Mutating a minibinder against a PadR family regulator

The target is a DNA-binding PadR family transcriptional regulator from Actinomycetes.

Target sequence: MTELTPVGMAVLALLNERPMHAYEMFQVLMSREEDRLIKVRLGTVYHTVERLAGQQLVEATGTERAGNRPERTTYAITAEGSAALRRRISEAIETPVYEYPLFPVALSEAHNLPADETVRVLNRRLELLRKQVDEIEATIERVRTEDVEEAYWFVADYLRTQAVAERDWLQTIVNRIESKDLPWPYRSKKS

Starting binder sequence: SIAIELQLEVFGAWDAAPGESPEKRIEIFEKKREGSRAAFIENGVPPEAYEDLQEFLENEKEDLQ

In silico complex, binder last:
């Protein structure tokens, strides 16, 4: 089985709920803030659903034009699609995959900057992380007051936990650089 | 949004041709996309909206290989 992409998993999950056309899939993903988890553009959804149809994981149930609107095709998940979704979810949860993010690489080379510049850029990152944490916490509070089952939103708490851990650790590093508890070996080559 | 409405006009051509060969569907989409370029520019939409159509086209072409 060709591996389902993150968007492929999301599209199959939507179609497991009910048939939809690609624009509707895109709208639902955006309205559920799924763009926090996956990078989604309208063309990505269209291409993904075509590929899933070619793999017989979804099938077109009709193409229609309503009034002045462009033609649109509704898709439905197949039995094979539902099974592939379950297998992919299980595989993706079971097996960690390192994604090689840029930030740790940049941080590992931060000794190439003066201490004051390192502190400045880290503080700007910390400001953005604080805003990110605030946004995630607001989402969690909203869904909690709506009595949404926790299994539908606990992934937001995972994202919050990771952002908080990064924020707190980086704040500690900034404090240690400023206090000289962490010696900074940078030497200007232009002096 | 205007960007999405313009994109949907182009994807409508794709949806209108389900019985055509994959090569022909791509040709129809490509011509519709190119014909829509002026509308994207005139409406001042971010260039990413037009680029999304090209990426779709390239991905469909790659799947034919």
């Amino acid at each position: 089985m060709t591996e389902l992409t993150p968007v492929g998993m999301a599209v199959l999950a939507l179609l497991n709920e009910r048939p939809m056309h690609a624009y509707e899939m895109f709208q639902v993903l955006m309205s559920r803030e799924e763009d926090r988890l996956i990078k989604v553009r309208l063309g990505t959804v269209y291409h993904t659903v075509e590929r899933l149809a070619g793999q017989q994981l979804v099938e077109a149930t009709g193409t229609e034009r309503a009034g002045n609107r462009p033609e649109r095709t509704t898709y439905a998940i197949t039995a094979e699609g539902s099974a592939a979704l379950r297998r992919r979810i299980s595989e993706a949860i079971e097996t960690p995959v390192y994604e090689y993010p840029l930030f740790p690489v940049a941080l590992s080379e931060a000794h190439n900057l003066p201490a004051d510049e390192t502190v400045r850029v880290l503080n700007r990152r910390l400001e953005l992380l604080r805003k990110q944490v605030d946004e995630i916490e607001a989402t969690i509070e909203r869904v909690r007051t709506e009595d949404v089952e926790e299994a539908y939103w606990f992934v937001a708490d995972y994202l919050r936990t990771q952002a908080v851990a990064e924020r707190d650790w980086l704040q500690t590093i900034v404090n240690r650089i400023e206090s000289k508890d962490l010696p900074w070996p940078y030497r200007s080559k232009k002096s | 949004s205007i960007a999405i409405e313009l994109q949907l006009e182009v994807f409508g051509a794709w949806d209108a041709a389900p019985g055509e060969s994959p090569e022909k569907r791509i040709e129809i989409f490509e011509k519709k996309r190119e014909g829509s370029r002026a509308a994207f520019i005139e409406n001042g939409v971010p260039p990413e909206a037009y680029e999304d159509l090209q990426e779709f086209l390239e991905n469909e072409k790659e799947d034919l290989q």

All structures and outcomes here are computed rather than measured, so every statement about binding is a prediction from a modeled interface.

Q: The starting binder is the current lead. What do Leu8Tyr and Asp15Gln, both in its helix 1, do to it?

A: The design is expected to be a much weaker binder. In the lead, Leu8 rests against the target's Tyr23 and Leu42, while Asp15 lies along target Glu71 and Arg72 and hydrogen-bonds to Thr73. Both replacements are larger and may crowd these sites, but the mutant cannot be placed reliably, so its contacts are unknown.

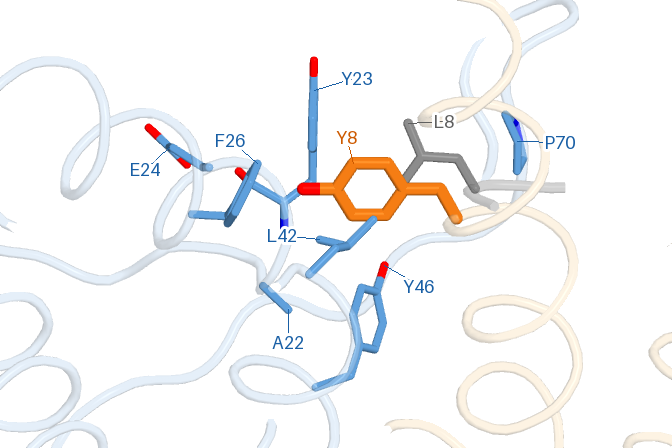
Leu8Tyr, overlaid on the lead's pose near target Tyr23, Phe26 and Leu42, with the old side chain gray, the new one orange and target residues blue. These views use one predicted model apiece and draw its polar contacts as dashes; the description keeps to bonds found in a majority of the models.

Q: What if Leu8Tyr is paired with Arg25Tyr, in binder helix 2?

A: Predicted affinity is far lower, and the binding geometry is uncertain. Arg25 forms a salt bridge with the target's Glu50, which neutral tyrosine cannot reproduce. Leu8Tyr is common to both designs so far, suggesting that a bulky ring suits that position poorly, though either partner mutation could also do harm.

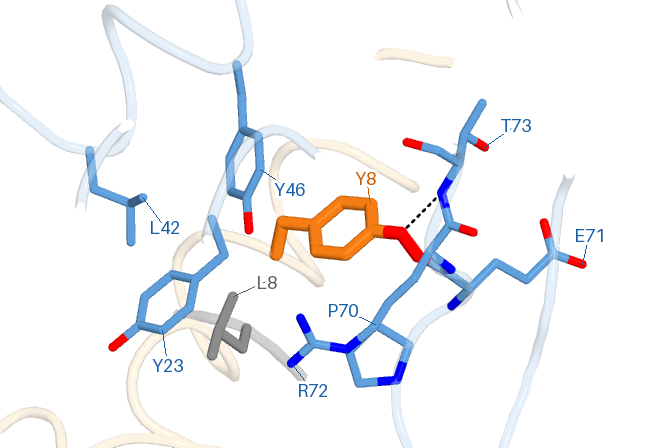
Leu8Tyr with target Tyr23, Leu42, Tyr46 and Pro70.

Q: How does the binder fare with Glu48Lys and Glu51Arg in helix 3?

A: It ranks far worse, with no dependable model of the complex. Both glutamates only graze the target's Arg41, but charges act beyond direct contact. Turning two acids into bases near an arginine plausibly replaces attraction with repulsion.

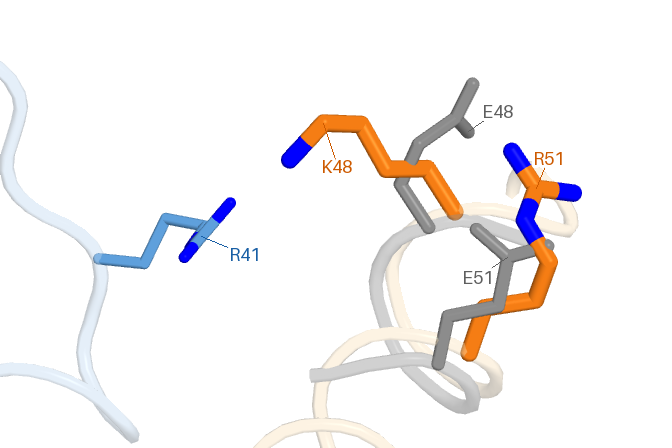
Glu48Lys and Glu51Arg with target Arg41.

Q: What follows from Phe11Ser and Ala16Thr in binder helix 1?

A: The pair is predicted to destabilize the complex severely. Phe11 covers the target's Leu42, Gly43 and Tyr46, and Ala16 sits against target Glu71. The new arrangement is unresolved, but a small polar serine would probably leave the ring's hydrophobic site unfilled. Threonine, less suited to helices than alanine, may add to the cost.

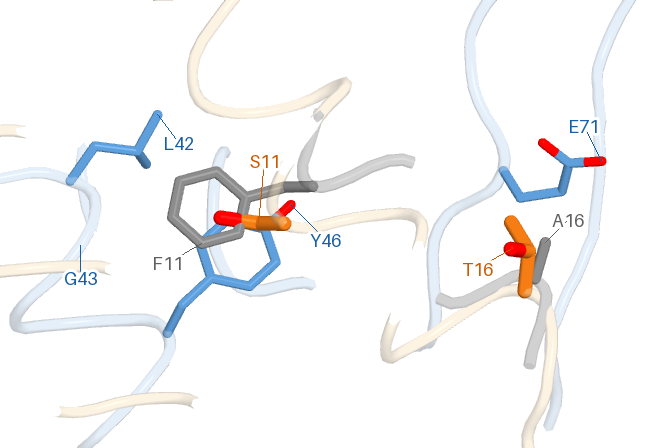
Phe11Ser and Ala16Thr, overlaid on the lead's pose beside target Leu42, Gly43, Tyr46 and Glu71.

Q: How do Leu8Ile and Phe11Tyr in helix 1 compare with the current lead?

A: The predicted effect is strongly negative. Tyr11 still meets the target's Leu42, Gly43 and Tyr46, but Ile8 trades Leu42 for Pro70 while keeping Tyr23. Elsewhere, binder Gln7 loses its contact with Leu42, and binder Asp15 gives up its hydrogen bond to Thr73 and comes near the like-charged target Glu50. Even these chemically modest mutations appear to disturb how helix 1 is seated.

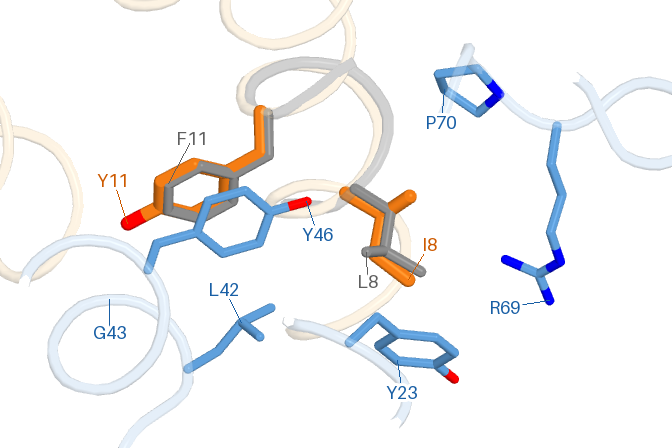
Phe11Tyr and Leu8Ile among target Tyr23, Leu42, Gly43, Tyr46 and Pro70.

Q: What happens with Phe11Leu in helix 1 and Phe56Ile in helix 3?

A: A much weaker binder is expected, and its position on the target is unclear. In the lead, both rings touch the target's Tyr46, and Phe56 also meets target His47. Leucine and isoleucine are hydrophobic but lack a broad, flat face, so shape may matter here as well as hydrophobicity.

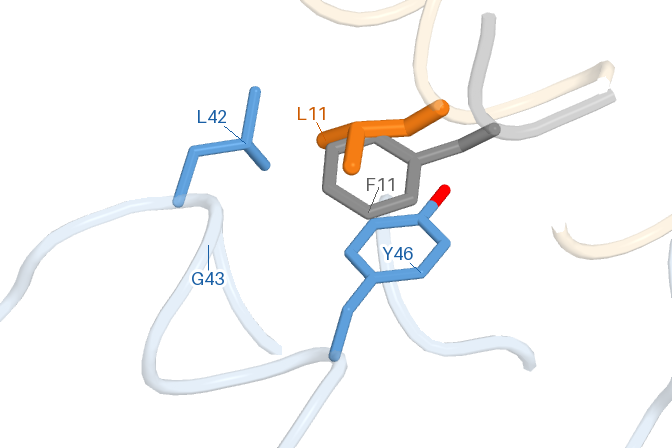
Phe11Leu with target Leu42, Gly43 and Tyr46.

Q: What is the result of combining Leu8Ile with Asp15Thr in helix 1?

A: Predicted affinity falls sharply, and the model offers no trustworthy new contacts. The design alters both the leucine against target Tyr23 and Leu42 and the aspartate bonded to target Thr73. Isoleucine and threonine branch close to the backbone, which could strain the helix or change its fit.

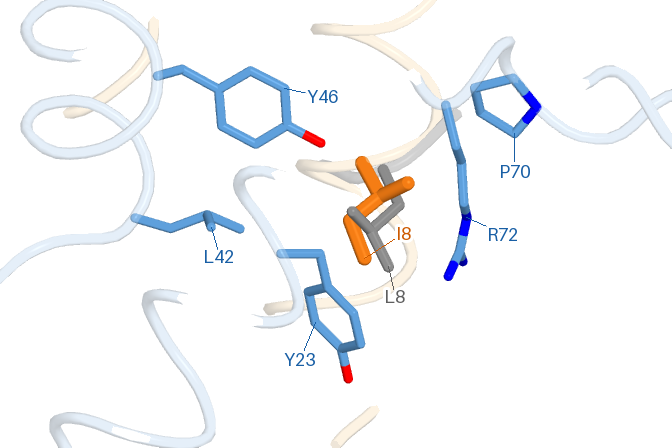
Leu8Ile near target Tyr23, Leu42, Tyr46 and Pro70.

Q: Where do Glu51His and Asn59Asp, in helix 3, leave the binder?

A: It ranks worse than the current lead. His51 loses the glutamate's faint contact with the target's Arg41, while Asp59 stays against target His47 as asparagine did. Binder Asp63 gains a hydrogen bond to His47, but binder Asp52 loses one to the backbone of target Gly43, and binder Gln7 separates from target Leu42. These losses may outweigh the gain.

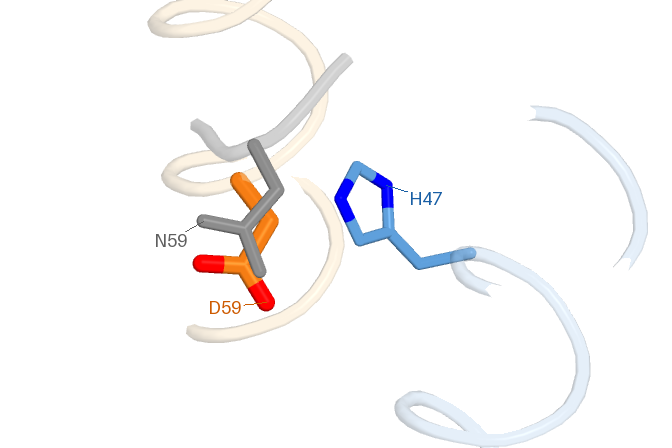
Asn59Asp beside target His47.

Q: What do Glu9Arg and Phe11His in helix 1 do?

A: They are predicted to destabilize the complex greatly, leaving its geometry in doubt. Glu9 only brushes the target's Pro70, so the likelier cause is Phe11His: histidine is smaller and more polar than the ring that covers target Leu42, Gly43 and Tyr46. An effect of the charge reversal cannot be excluded.

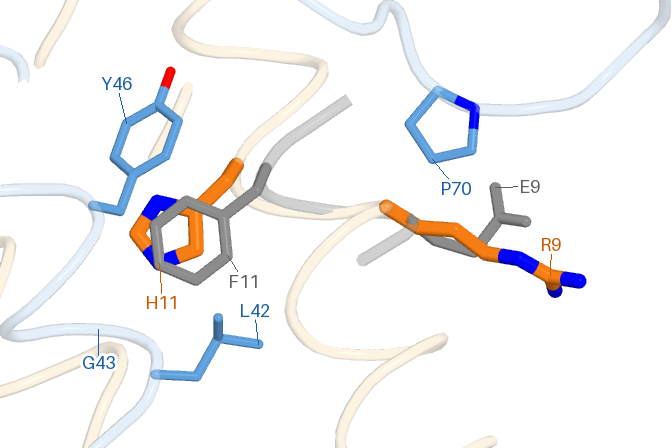
Phe11His and Glu9Arg with target Leu42, Gly43, Tyr46 and Pro70.

Q: How does a design with Arg25Tyr in helix 2 and Glu55Gln in helix 3 perform?

A: Its predicted affinity is much lower. The lead has salt bridges from Arg25 to the target's Glu50 and from Glu55 to the target's Arg41. No reliable complex emerges, but both replacements are neutral, so the loss of charge pairing is a reasonable explanation.

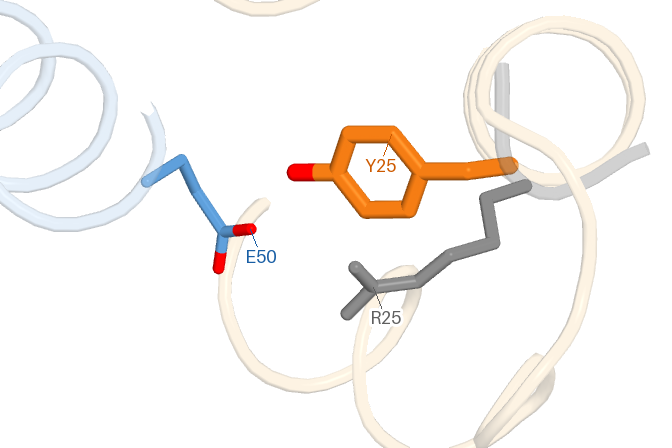
Arg25Tyr, overlaid on the lead's pose next to target Glu50.

Q: What about Glu55Arg and Phe56Ser, neighbors in helix 3?

A: The predicted effect is heavily negative, and the binder has no well-defined placement. Arginine would put a positive charge where Glu55 pairs with the target's Arg41. Serine would remove the ring lying against target Tyr46 and His47. Either could account for the result.

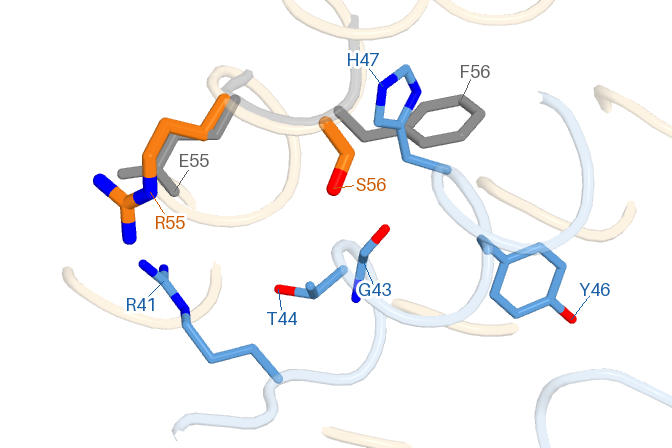
Phe56Ser and Glu55Arg, overlaid on the lead's pose near target Arg41, Tyr46 and His47.

Q: How do Phe11Glu in helix 1 and Phe56His in helix 3 affect the complex?

A: This design ranks far below the current lead. Its contacts cannot be read with confidence, but glutamate would bring a charge to the largely nonpolar patch at target Leu42, Gly43 and Tyr46. Histidine offers a smaller, more polar partner for target Tyr46 and His47. Both changes probably erode hydrophobic packing.

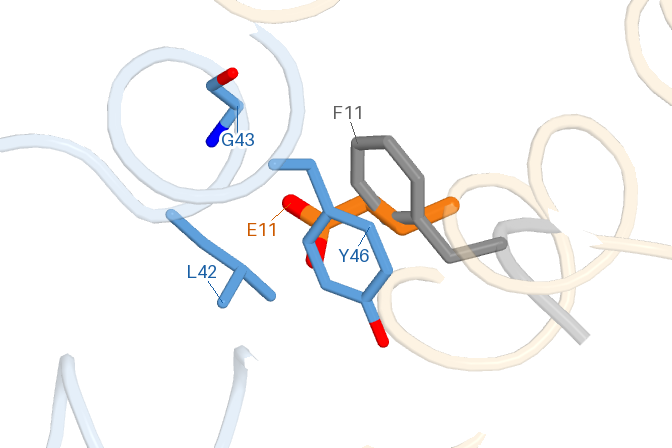
Phe11Glu with target Leu42, Gly43 and Tyr46.

Q: What comes of Lys24Glu in helix 2 and Asp63Glu in helix 3?

A: The design is expected to be a weaker binder. Position 24 has no lasting contact with the target in either form. Asp63 only skims target His47 and Arg51, whereas the longer Glu63 rests against His47 and forms a salt bridge with Arg51. That looks favorable, so the contacts do not explain the outcome.

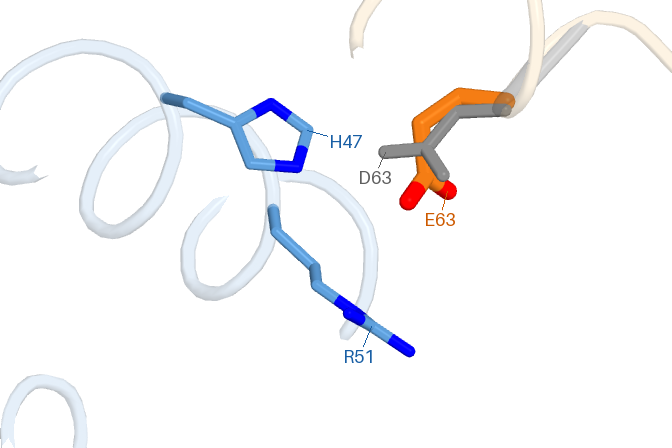
Asp63Glu with target His47 and Arg51.

Q: What is the effect of Asp15Ser in helix 1 with Glu60Met in helix 3?

A: Predicted affinity is higher, and this design becomes the current lead. Ser15 stays against the target's Glu71 and Arg72 but lacks the hydrogen bond to Thr73. Met60 replaces a hydrogen bond to target His47 with packing against His47 and Glu50. Binder Asp63 now hydrogen-bonds to His47 and contacts target Arg51. Removing negative charges near the target's glutamates may help, as may methionine's flexible nonpolar chain, but neither mutation is tested alone.

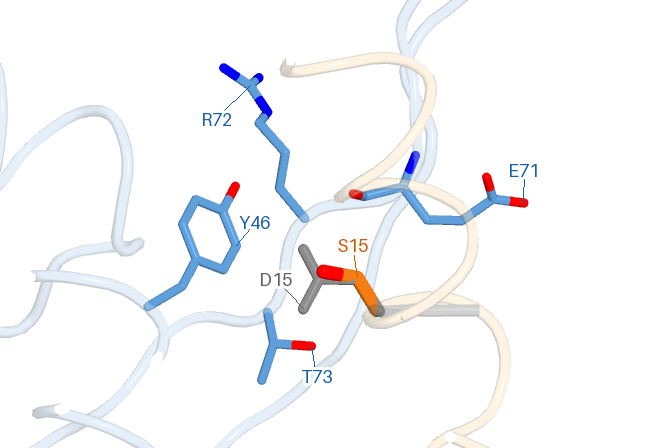
Asp15Ser among target Tyr46, Glu71, Arg72 and Thr73.

Q: With Ser15 and Met60 carried forward, what do Pro18Leu in a binder loop and Arg33Met in helix 2 do?

A: The design ranks better and takes over as the current lead. Pro18 just reaches the target's Thr63, while Leu18 lightly touches Ala60, Thr63 and Thr73 on the target's strands. Position 33 makes no persistent target contact before or after. Leucine may add a little nonpolar coverage, but such faint contacts do not fully explain the gain.

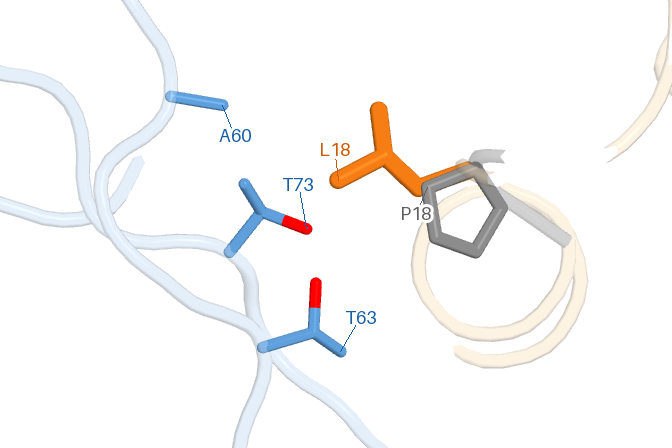
Pro18Leu beside target Ala60, Thr63 and Thr73.

The best design overall carries Asp15Ser, Pro18Leu, Arg33Met and Glu60Met. It is expected to be a much stronger binder than the start, and its interface is modeled with confidence.

Final binder sequence: SIAIELQLEVFGAWSAALGESPEKRIEIFEKKMEGSRAAFIENGVPPEAYEDLQEFLENMKEDLQ

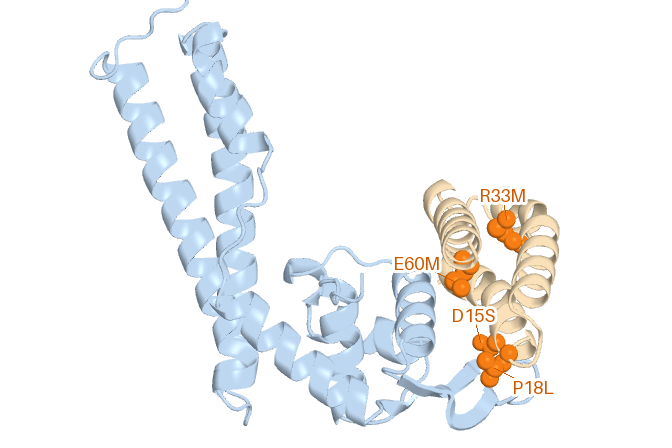
The whole final complex, with the target pale blue, the binder pale orange and the side chains that differ from the start as orange spheres.

What does this target want from a binder? Because the mutations come in pairs, preferences at single positions are inferences. The predictions favor a hydrophobic center, with binder Leu8 against target Tyr23 and Leu42, Phe11 over Leu42, Gly43 and Tyr46, and Phe56 against Tyr46 and His47. Every design that replaces one of these binder residues ranks far worse, even when the substitute is similar. Binder Ile4 and Gln7 extend this surface toward target Tyr23 and Leu42.

Around that center, the predictions favor complementary charges: the binder's acidic Asp52 and Glu55 for target Arg41, with Glu48 and Glu51 nearby, and the binder's basic Arg25 and hydrogen-bonding Trp14 for target Glu50. The best design also has a small neutral serine at position 15 beside target Glu71 and Arg72, a nonpolar methionine at 60 against target Glu50, an aspartate at 63 meeting target His47 and Arg51, and a leucine at 18 near the target's strands.

The predictions argue against reshaping the hydrophobic center or making it polar, placing positive charge near target Arg41, and neutralizing the salt bridges to target Arg41 and Glu50.